User: The target is a CpXC domain-containing protein from Atribacterota, possibly just one domain of it: MSVCEHIEFQCPSCNSSQTVEIWRSINTQENPELKKELFEGRVNVFHCLECDFEGSLPVDLLYHDVGNQFCVQFFPFEWVLDDKFIQRFRFQDGNVVFDLQKDILNLPAYLQNFQITFNMNEMIRYIIFLEKVLQAGKNR

The starting design is a 73-residue minibinder: MSEELIEKIKNMSREEAIELVNKLMEIVIDTGDADLIYEFLEKRQKVFSAILADDIEKAKELVKQIVEMVESR

Where do they meet?

Reply: The binder's second and third helices lie against a largely hydrophobic target surface. It includes helical Phe77, Tyr126 and Phe129, strand residue Ile116 and loop residue Phe118, with charged Glu122 and Arg125 alongside. All structures here are models, so every effect on binding is a prediction, not a measurement.

User: Does p.Glu26Asp make the binder bind better?

Reply: No, predicted binding stays about the same. The shorter acid in the second helix keeps the salt bridge to target Arg125, so either length seems to serve. The starting design remains the incumbent, the best so far.

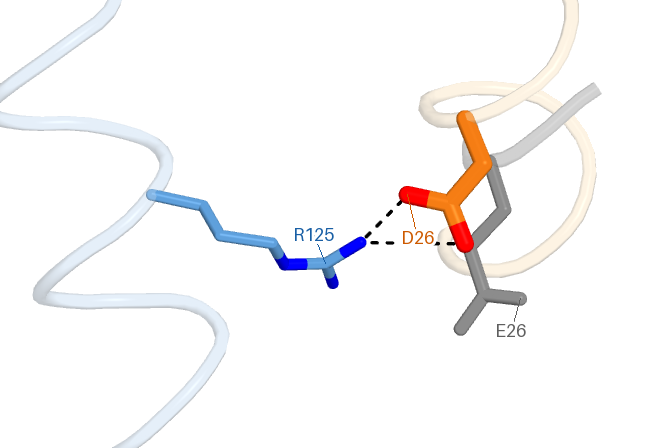
The p.Glu26Asp mutation by target Arg125, with old side chains gray, new ones orange and target residues blue. Dashes in these pictures mark polar contacts in a single prediction; the text counts only contacts that most of the models share.

User: Does p.Leu41Val + p.Ala53Thr compromise binding relative to the incumbent?

Reply: Yes, severely, in the prediction. In the third helix, Leu41 packs against target Tyr126 and Phe129, and Ala53 against target Asp93. The variant has no reliable pose, and this pair alone cannot apportion blame.

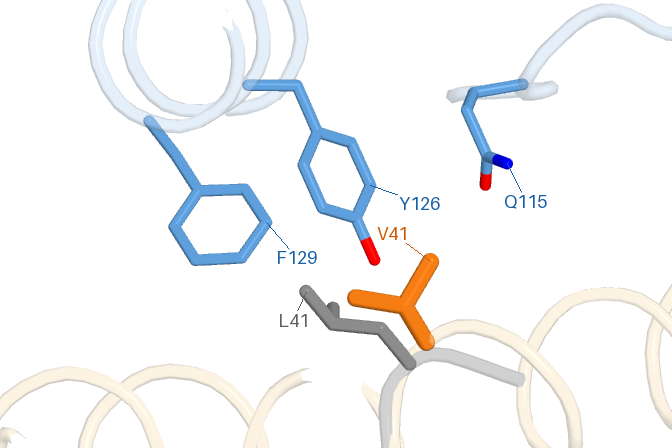
The p.Leu41Val mutation with target Gln115, Tyr126 and Phe129.

User: Where does p.Glu19His stand?

Reply: Level with the incumbent in predicted binding. Histidine, like glutamate, rests against target Phe77, suggesting that this second-helix contact needs no negative charge. The incumbent stays.

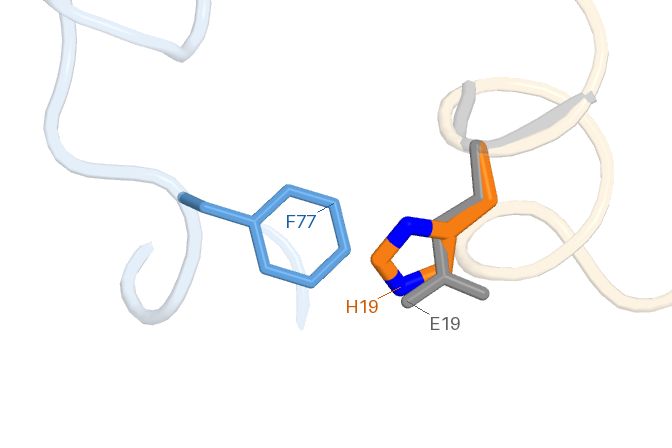
The p.Glu19His mutation with target Phe77.

User: True or false: p.Glu15Trp strengthens binding.

Reply: False; predicted binding is essentially unchanged. One helical turn earlier, tryptophan touches the same target residues as glutamate, Phe77 and Leu81. The large ring brings no evident benefit and is not kept.

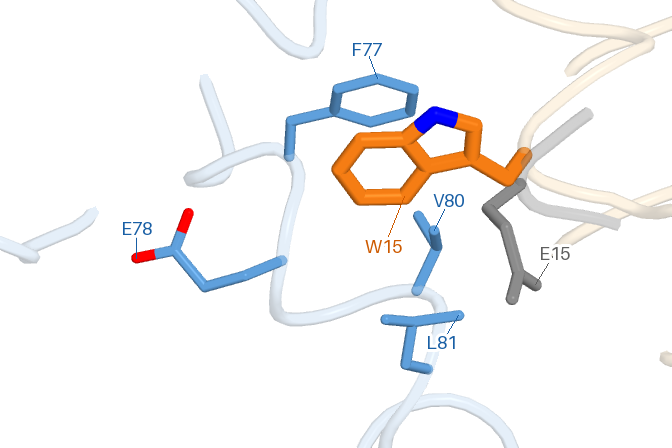
The p.Glu15Trp mutation with target Phe77, Glu78, Val80 and Leu81.

User: If p.Leu41Val were the only difference, would binding remain the same?

Reply: No, it is predicted to decrease. Valine keeps target Phe129 but loses Tyr126, which binder Arg44 now touches. Its branching near the backbone may fit this spot awkwardly. The drop is smaller than with the earlier pair, suggesting that p.Ala53Thr adds harm there.

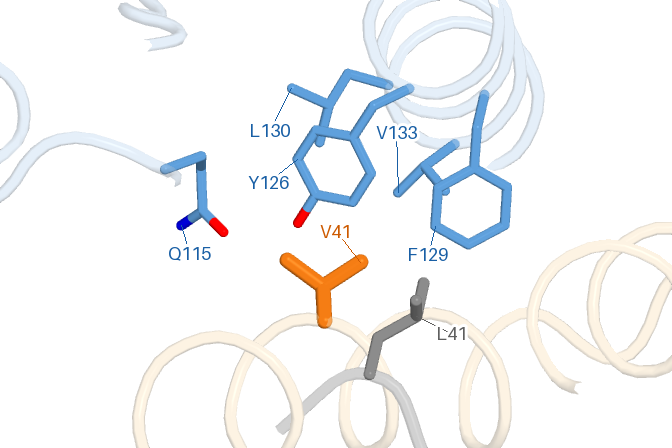
The p.Leu41Val mutation with target Gln115, Tyr126, Phe129, Leu130 and Val133.

User: Does p.Glu26Arg + p.Gln45Ser improve binding?

Reply: No, predicted binding is far worse, with no dependable pose. Arginine puts a positive charge where Glu26 pairs with target Arg125, inviting repulsion. In the third helix, serine may be too short for Gln45's hydrogen bonds to the target backbone at Phe114 and Ile116. Either could be responsible.

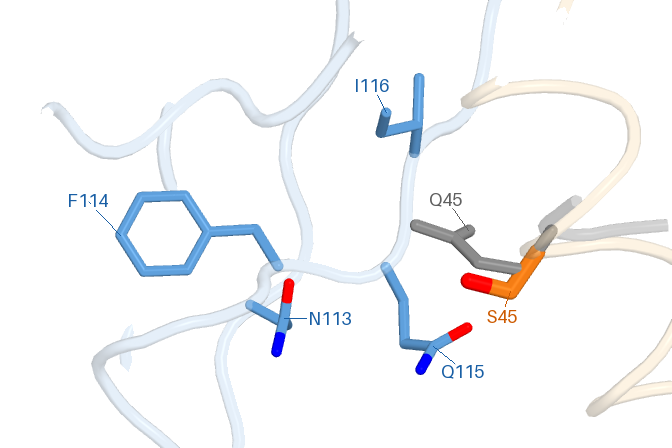
The p.Gln45Ser mutation with target Asn113, Phe114, Gln115 and Ile116.

User: Does p.Gln45Asn + p.Leu52Asn compromise binding?

Reply: Yes, the predicted loss is large, and the placement is uncertain. The amide at 45 loses reach, while a polar group replaces Leu52, which sits among target Phe85, Phe89, Gly94 and Ile116. Burying an amide there could be costly, but the effects are not separated.

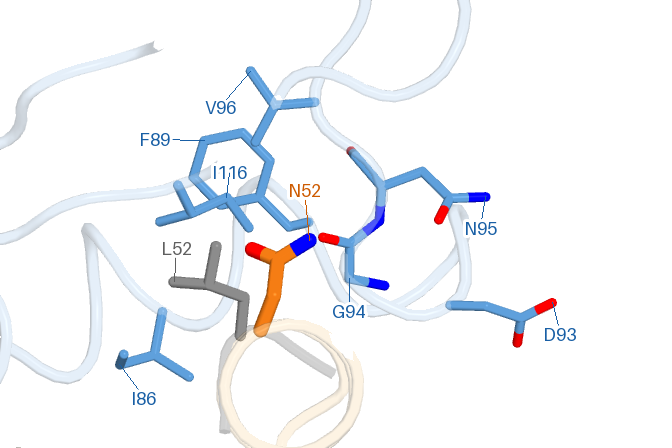
The p.Leu52Asn mutation, laid onto the earlier design's pose, with target Ile86, Phe89, Asp93, Gly94, Asn95, Val96 and Ile116.

User: How does p.Ile18Leu compare with the incumbent?

Reply: It falls behind in predicted binding. From the second helix, Ile18 fits against target Phe77, Val80 and Phe118. Leucine is similarly hydrophobic, so shape probably matters, though no trustworthy pose shows how.

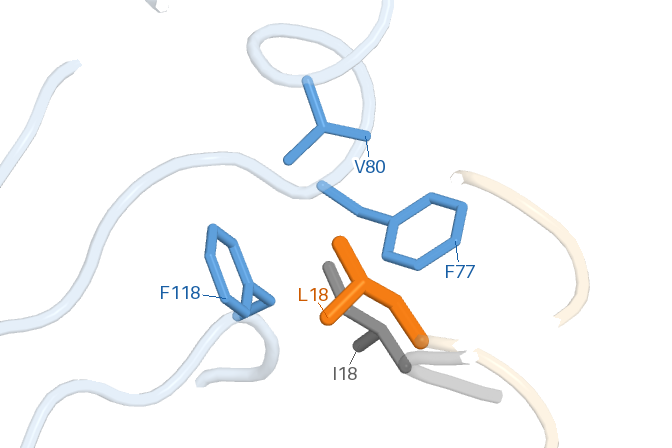
The p.Ile18Leu mutation with target Phe77, Val80 and Phe118.

User: True or false: p.Leu41Glu + p.Gln45Ile strengthens binding.

Reply: False; predicted binding gets much weaker, without a credible pose. Glutamate brings negative charge toward target Tyr126 and Phe129, and isoleucine's side chain cannot make Gln45's hydrogen bonds. Both are plausible causes.

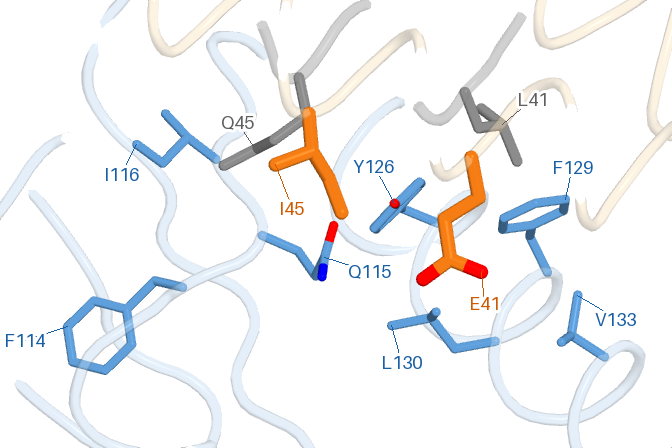
The p.Leu41Glu + p.Gln45Ile variant with target Phe114, Gln115, Ile116, Tyr126, Phe129, Leu130 and Val133.

User: With only p.Ala53Leu, would binding remain the same?

Reply: No, it is predicted to fall sharply. Ala53 ends the third helix against target Asp93. A branched, oily group may suit that polar loop poorly, but the variant's pose is too uncertain to tell.

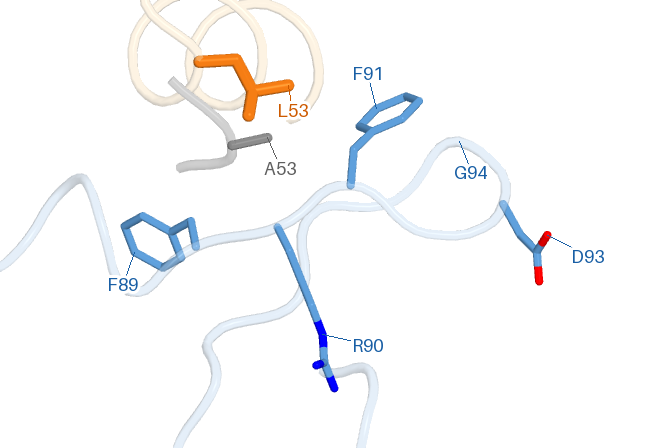
The p.Ala53Leu mutation with target Phe89, Arg90, Phe91, Asp93 and Gly94.

User: Does p.Glu19Ala + p.Phe48Trp make it bind better?

Reply: No, it is predicted to bind far worse, and no convincing pose emerges. Alanine trims the side chain touching target Phe77, while tryptophan enlarges the third-helix ring lying on target Ile116 and Phe118. Crowding is possible, but neither mutation is isolated.

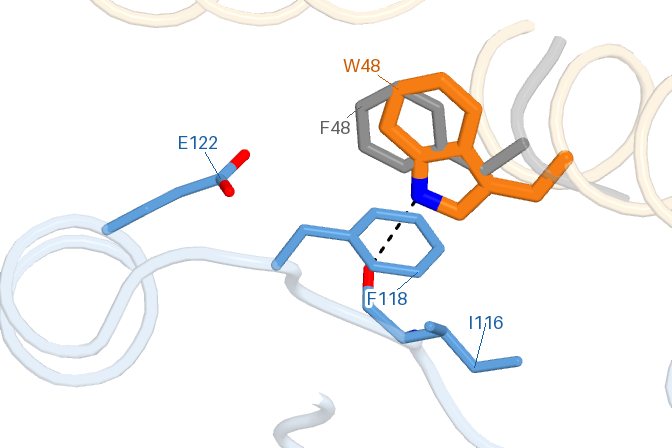
The p.Phe48Trp mutation with target Ile116, Phe118 and Glu122.

User: Does p.Arg14Leu + p.Ile29Leu compromise binding?

Reply: No, it is a predicted improvement and becomes the incumbent. Arg14 gives up a hydrogen bond to the target's Val80 backbone and a salt bridge to its Asp83; leucine instead contacts target Phe77. At the second helix's other end, Ile29 has no consistent partner, whereas Leu29 reaches target Phe129 and Lys132.

Binder Asn22 also gains a hydrogen bond to target Glu122, while some contacts around target Val80 disappear. Added hydrophobic packing may explain the gain, but the credit belongs to the pair.

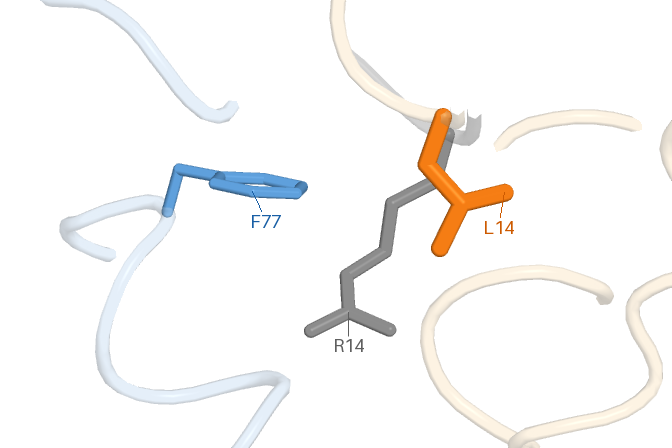
The p.Arg14Leu mutation by target Phe77, with the old binder laid onto the new pose.

User: Where does p.Ile18Tyr + p.Ala53His stand against the incumbent?

Reply: Far behind in predicted binding, with no reliable pose. Rings replace both Ile18, against target Phe77 and Phe118, and Ala53, against target Asp93. Leucine alone is unfavorable at each position, so either ring could be a poor fit.

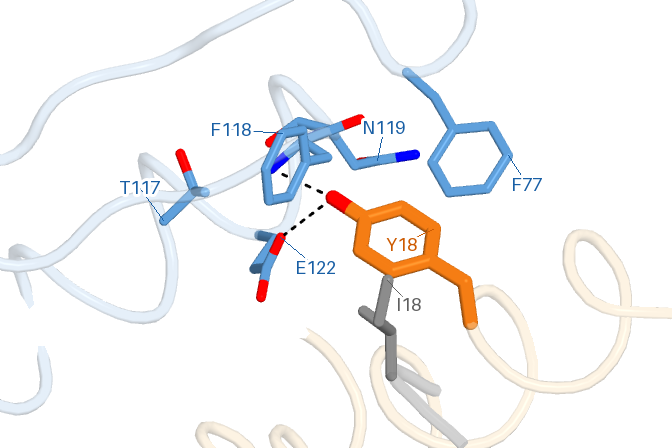
The p.Ile18Tyr mutation with target Phe77, Thr117, Phe118, Asn119 and Glu122.

User: True or false: p.Ile37Met strengthens binding.

Reply: True, predicted binding improves, and the mutation is carried forward. Both side chains reach from the third helix to target Phe129 and Val133, but flexible methionine may fit them better. Binder Val28 now meets Phe129 too, and Glu26 pairs with target Arg125. Meanwhile, binder Leu41 leaves Phe129 and Gln45 loses its hydrogen bond to target Phe114.

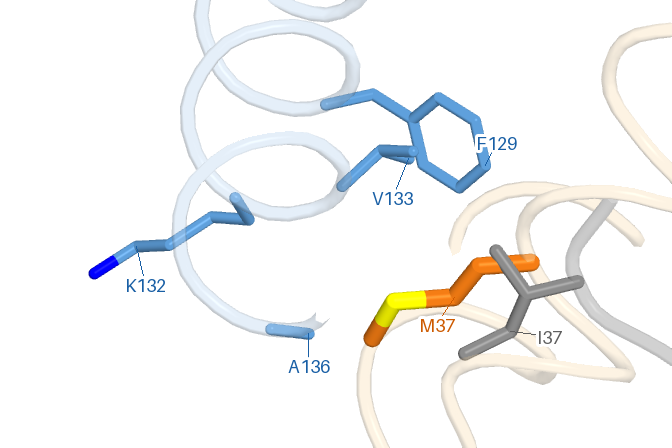
The p.Ile37Met mutation with target Phe129, Lys132, Val133 and Ala136.

User: If p.Leu14Arg + p.Leu41Gly were the only difference, would binding remain the same?

Reply: Yes, it is predicted to stay about the same, so the incumbent holds. Arginine, like leucine, lies against target Phe77. Glycine gives up Leu41's packing with target Tyr126 and Leu130, and only grazes Tyr126 and Phe129. Binder Gln45 recovers its hydrogen bond to target Phe114, and binder Lys46 gains one to the backbone of target Asp93, which may compensate. Neither leucine seems indispensable here.

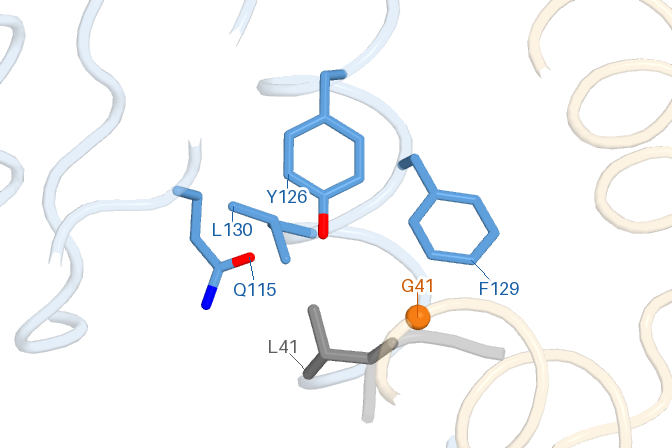
The p.Leu41Gly mutation with target Gln115, Tyr126, Phe129 and Leu130.

User: Does p.Leu29Ala + p.Met37Arg make it bind better?

Reply: No, predicted binding is far worse, and the pose is uncertain. Alanine shortens the side chain reaching target Phe129 and Lys132, while arginine brings charge to hydrophobic target Phe129 and Val133. Together they probably disrupt the packing around Phe129, though their shares are unknown.

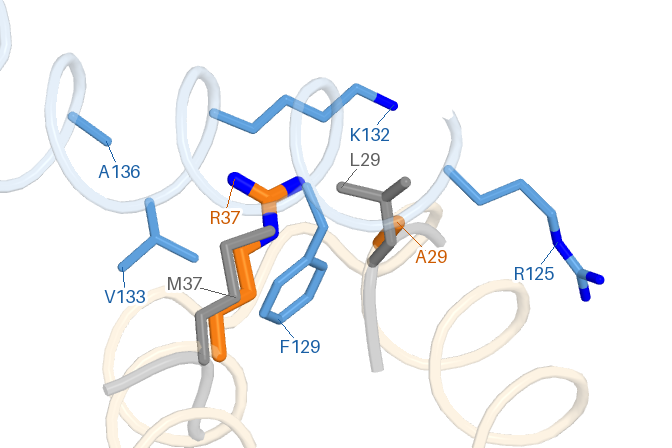
The p.Leu29Ala + p.Met37Arg variant with target Arg125, Phe129, Lys132, Val133 and Ala136.

User: Does p.Phe48Ala + p.Ile51Leu compromise binding?

Reply: No, it matches the incumbent in the prediction and is not kept. Alanine still touches target Ile116 and Phe118, though it loses Glu122. One turn along, leucine keeps isoleucine's contact with Phe118. Binder Phe40 and Leu41 gain contacts with target Tyr126 and Gln115, respectively, so a small adjustment of the helix may offset the missing ring.

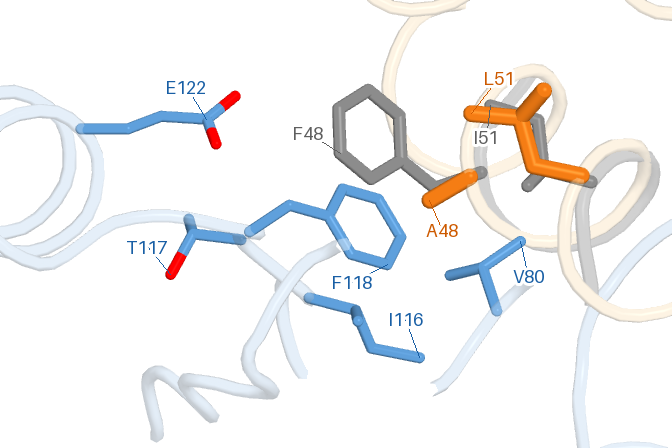
The p.Phe48Ala + p.Ile51Leu variant with target Val80, Ile116, Thr117, Phe118 and Glu122.

User: Where does p.Leu41Lys stand?

Reply: Ahead in predicted binding, making it the incumbent. Lysine keeps the contact with target Leu130 but loses Tyr126. Binder Gln45 regains target Gln115 and its hydrogen bond to Phe114, and binder Leu52 meets target Phe85, while binder Ala34 and Tyr38 lose contacts with target Arg140 and Val133.

Lysine forms no salt bridge. Its unbranched chain may instead let the third helix settle against the target strand. That would fit the recovery of Gln45's contacts in the glycine variant, and the weaker prediction for branched valine.

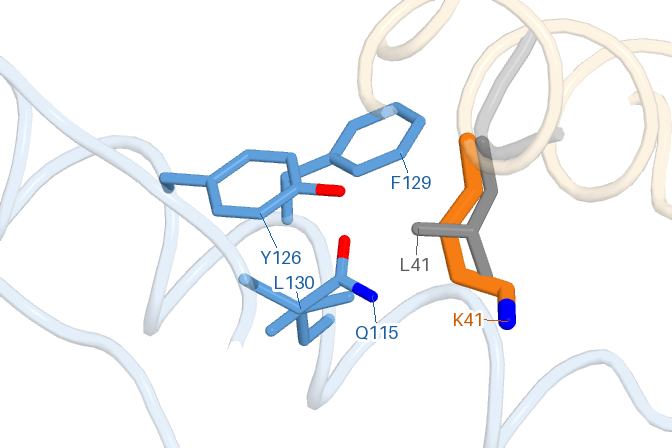
The p.Leu41Lys mutation with target Gln115, Tyr126, Phe129 and Leu130.

User: True or false: p.Ala53Lys strengthens binding.

Reply: False; predicted binding is essentially unchanged, and alanine stays. Lysine loses the contact with target Asp93 and only brushes target Ile86. Its flexible chain may swing clear, which suggests that size alone does not explain leucine's predicted harm here.

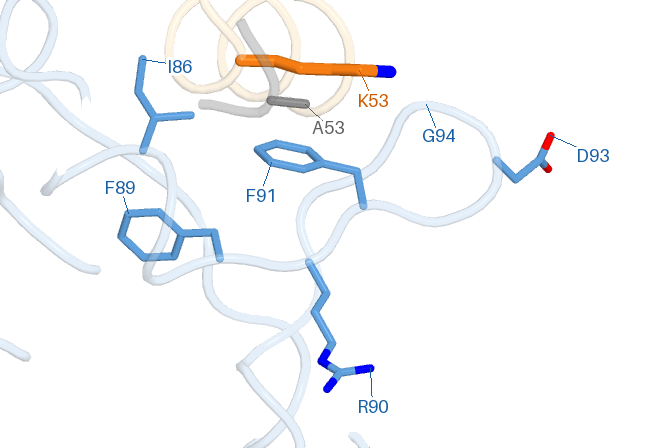
The p.Ala53Lys mutation with target Ile86, Phe89, Arg90, Phe91, Asp93 and Gly94.

User: Which design is best overall?

Reply: The one carrying p.Arg14Leu + p.Ile29Leu + p.Ile37Met + p.Leu41Lys. It is predicted to bind far better than the start, with a confidently modeled interface: MSEELIEKIKNMSLEEAIELVNKLMEIVLDTGDADLMYEFKEKRQKVFSAILADDIEKAKELVKQIVEMVESR

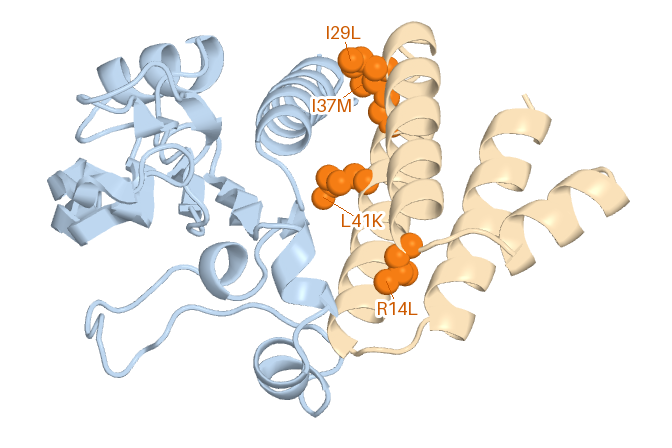
The whole final complex, with the target pale blue, the binder pale orange and side chains that differ from the start as orange spheres.

User: What does this target want from a binder?

Reply: The predictions favor hydrophobic side chains around target Phe129, supplied by binder Met25, Val28, Leu29, Met37 and Phe40. They also favor isoleucine at 18, against target Phe77 and Phe118, and flexible lysine at 41. Binder Leu52 sits among target Phe85, Phe89 and Ile116, while position 48 accepts phenylalanine or, alongside Leu51, alanine.

The modeled polar anchors are binder Asn22 and Arg44 to target Glu122, an acid at 26 to target Arg125, and Arg44 and Gln45 to the target backbone. Positions 15 and 19 tolerate the replacements tested singly.

The predictions argue against leucine at 18 or 53 and valine at 41. Replacing Gln45, putting a polar group at 52, arginine at 26 or 37, or tryptophan at 48 also looks risky, although that evidence comes only from paired mutations.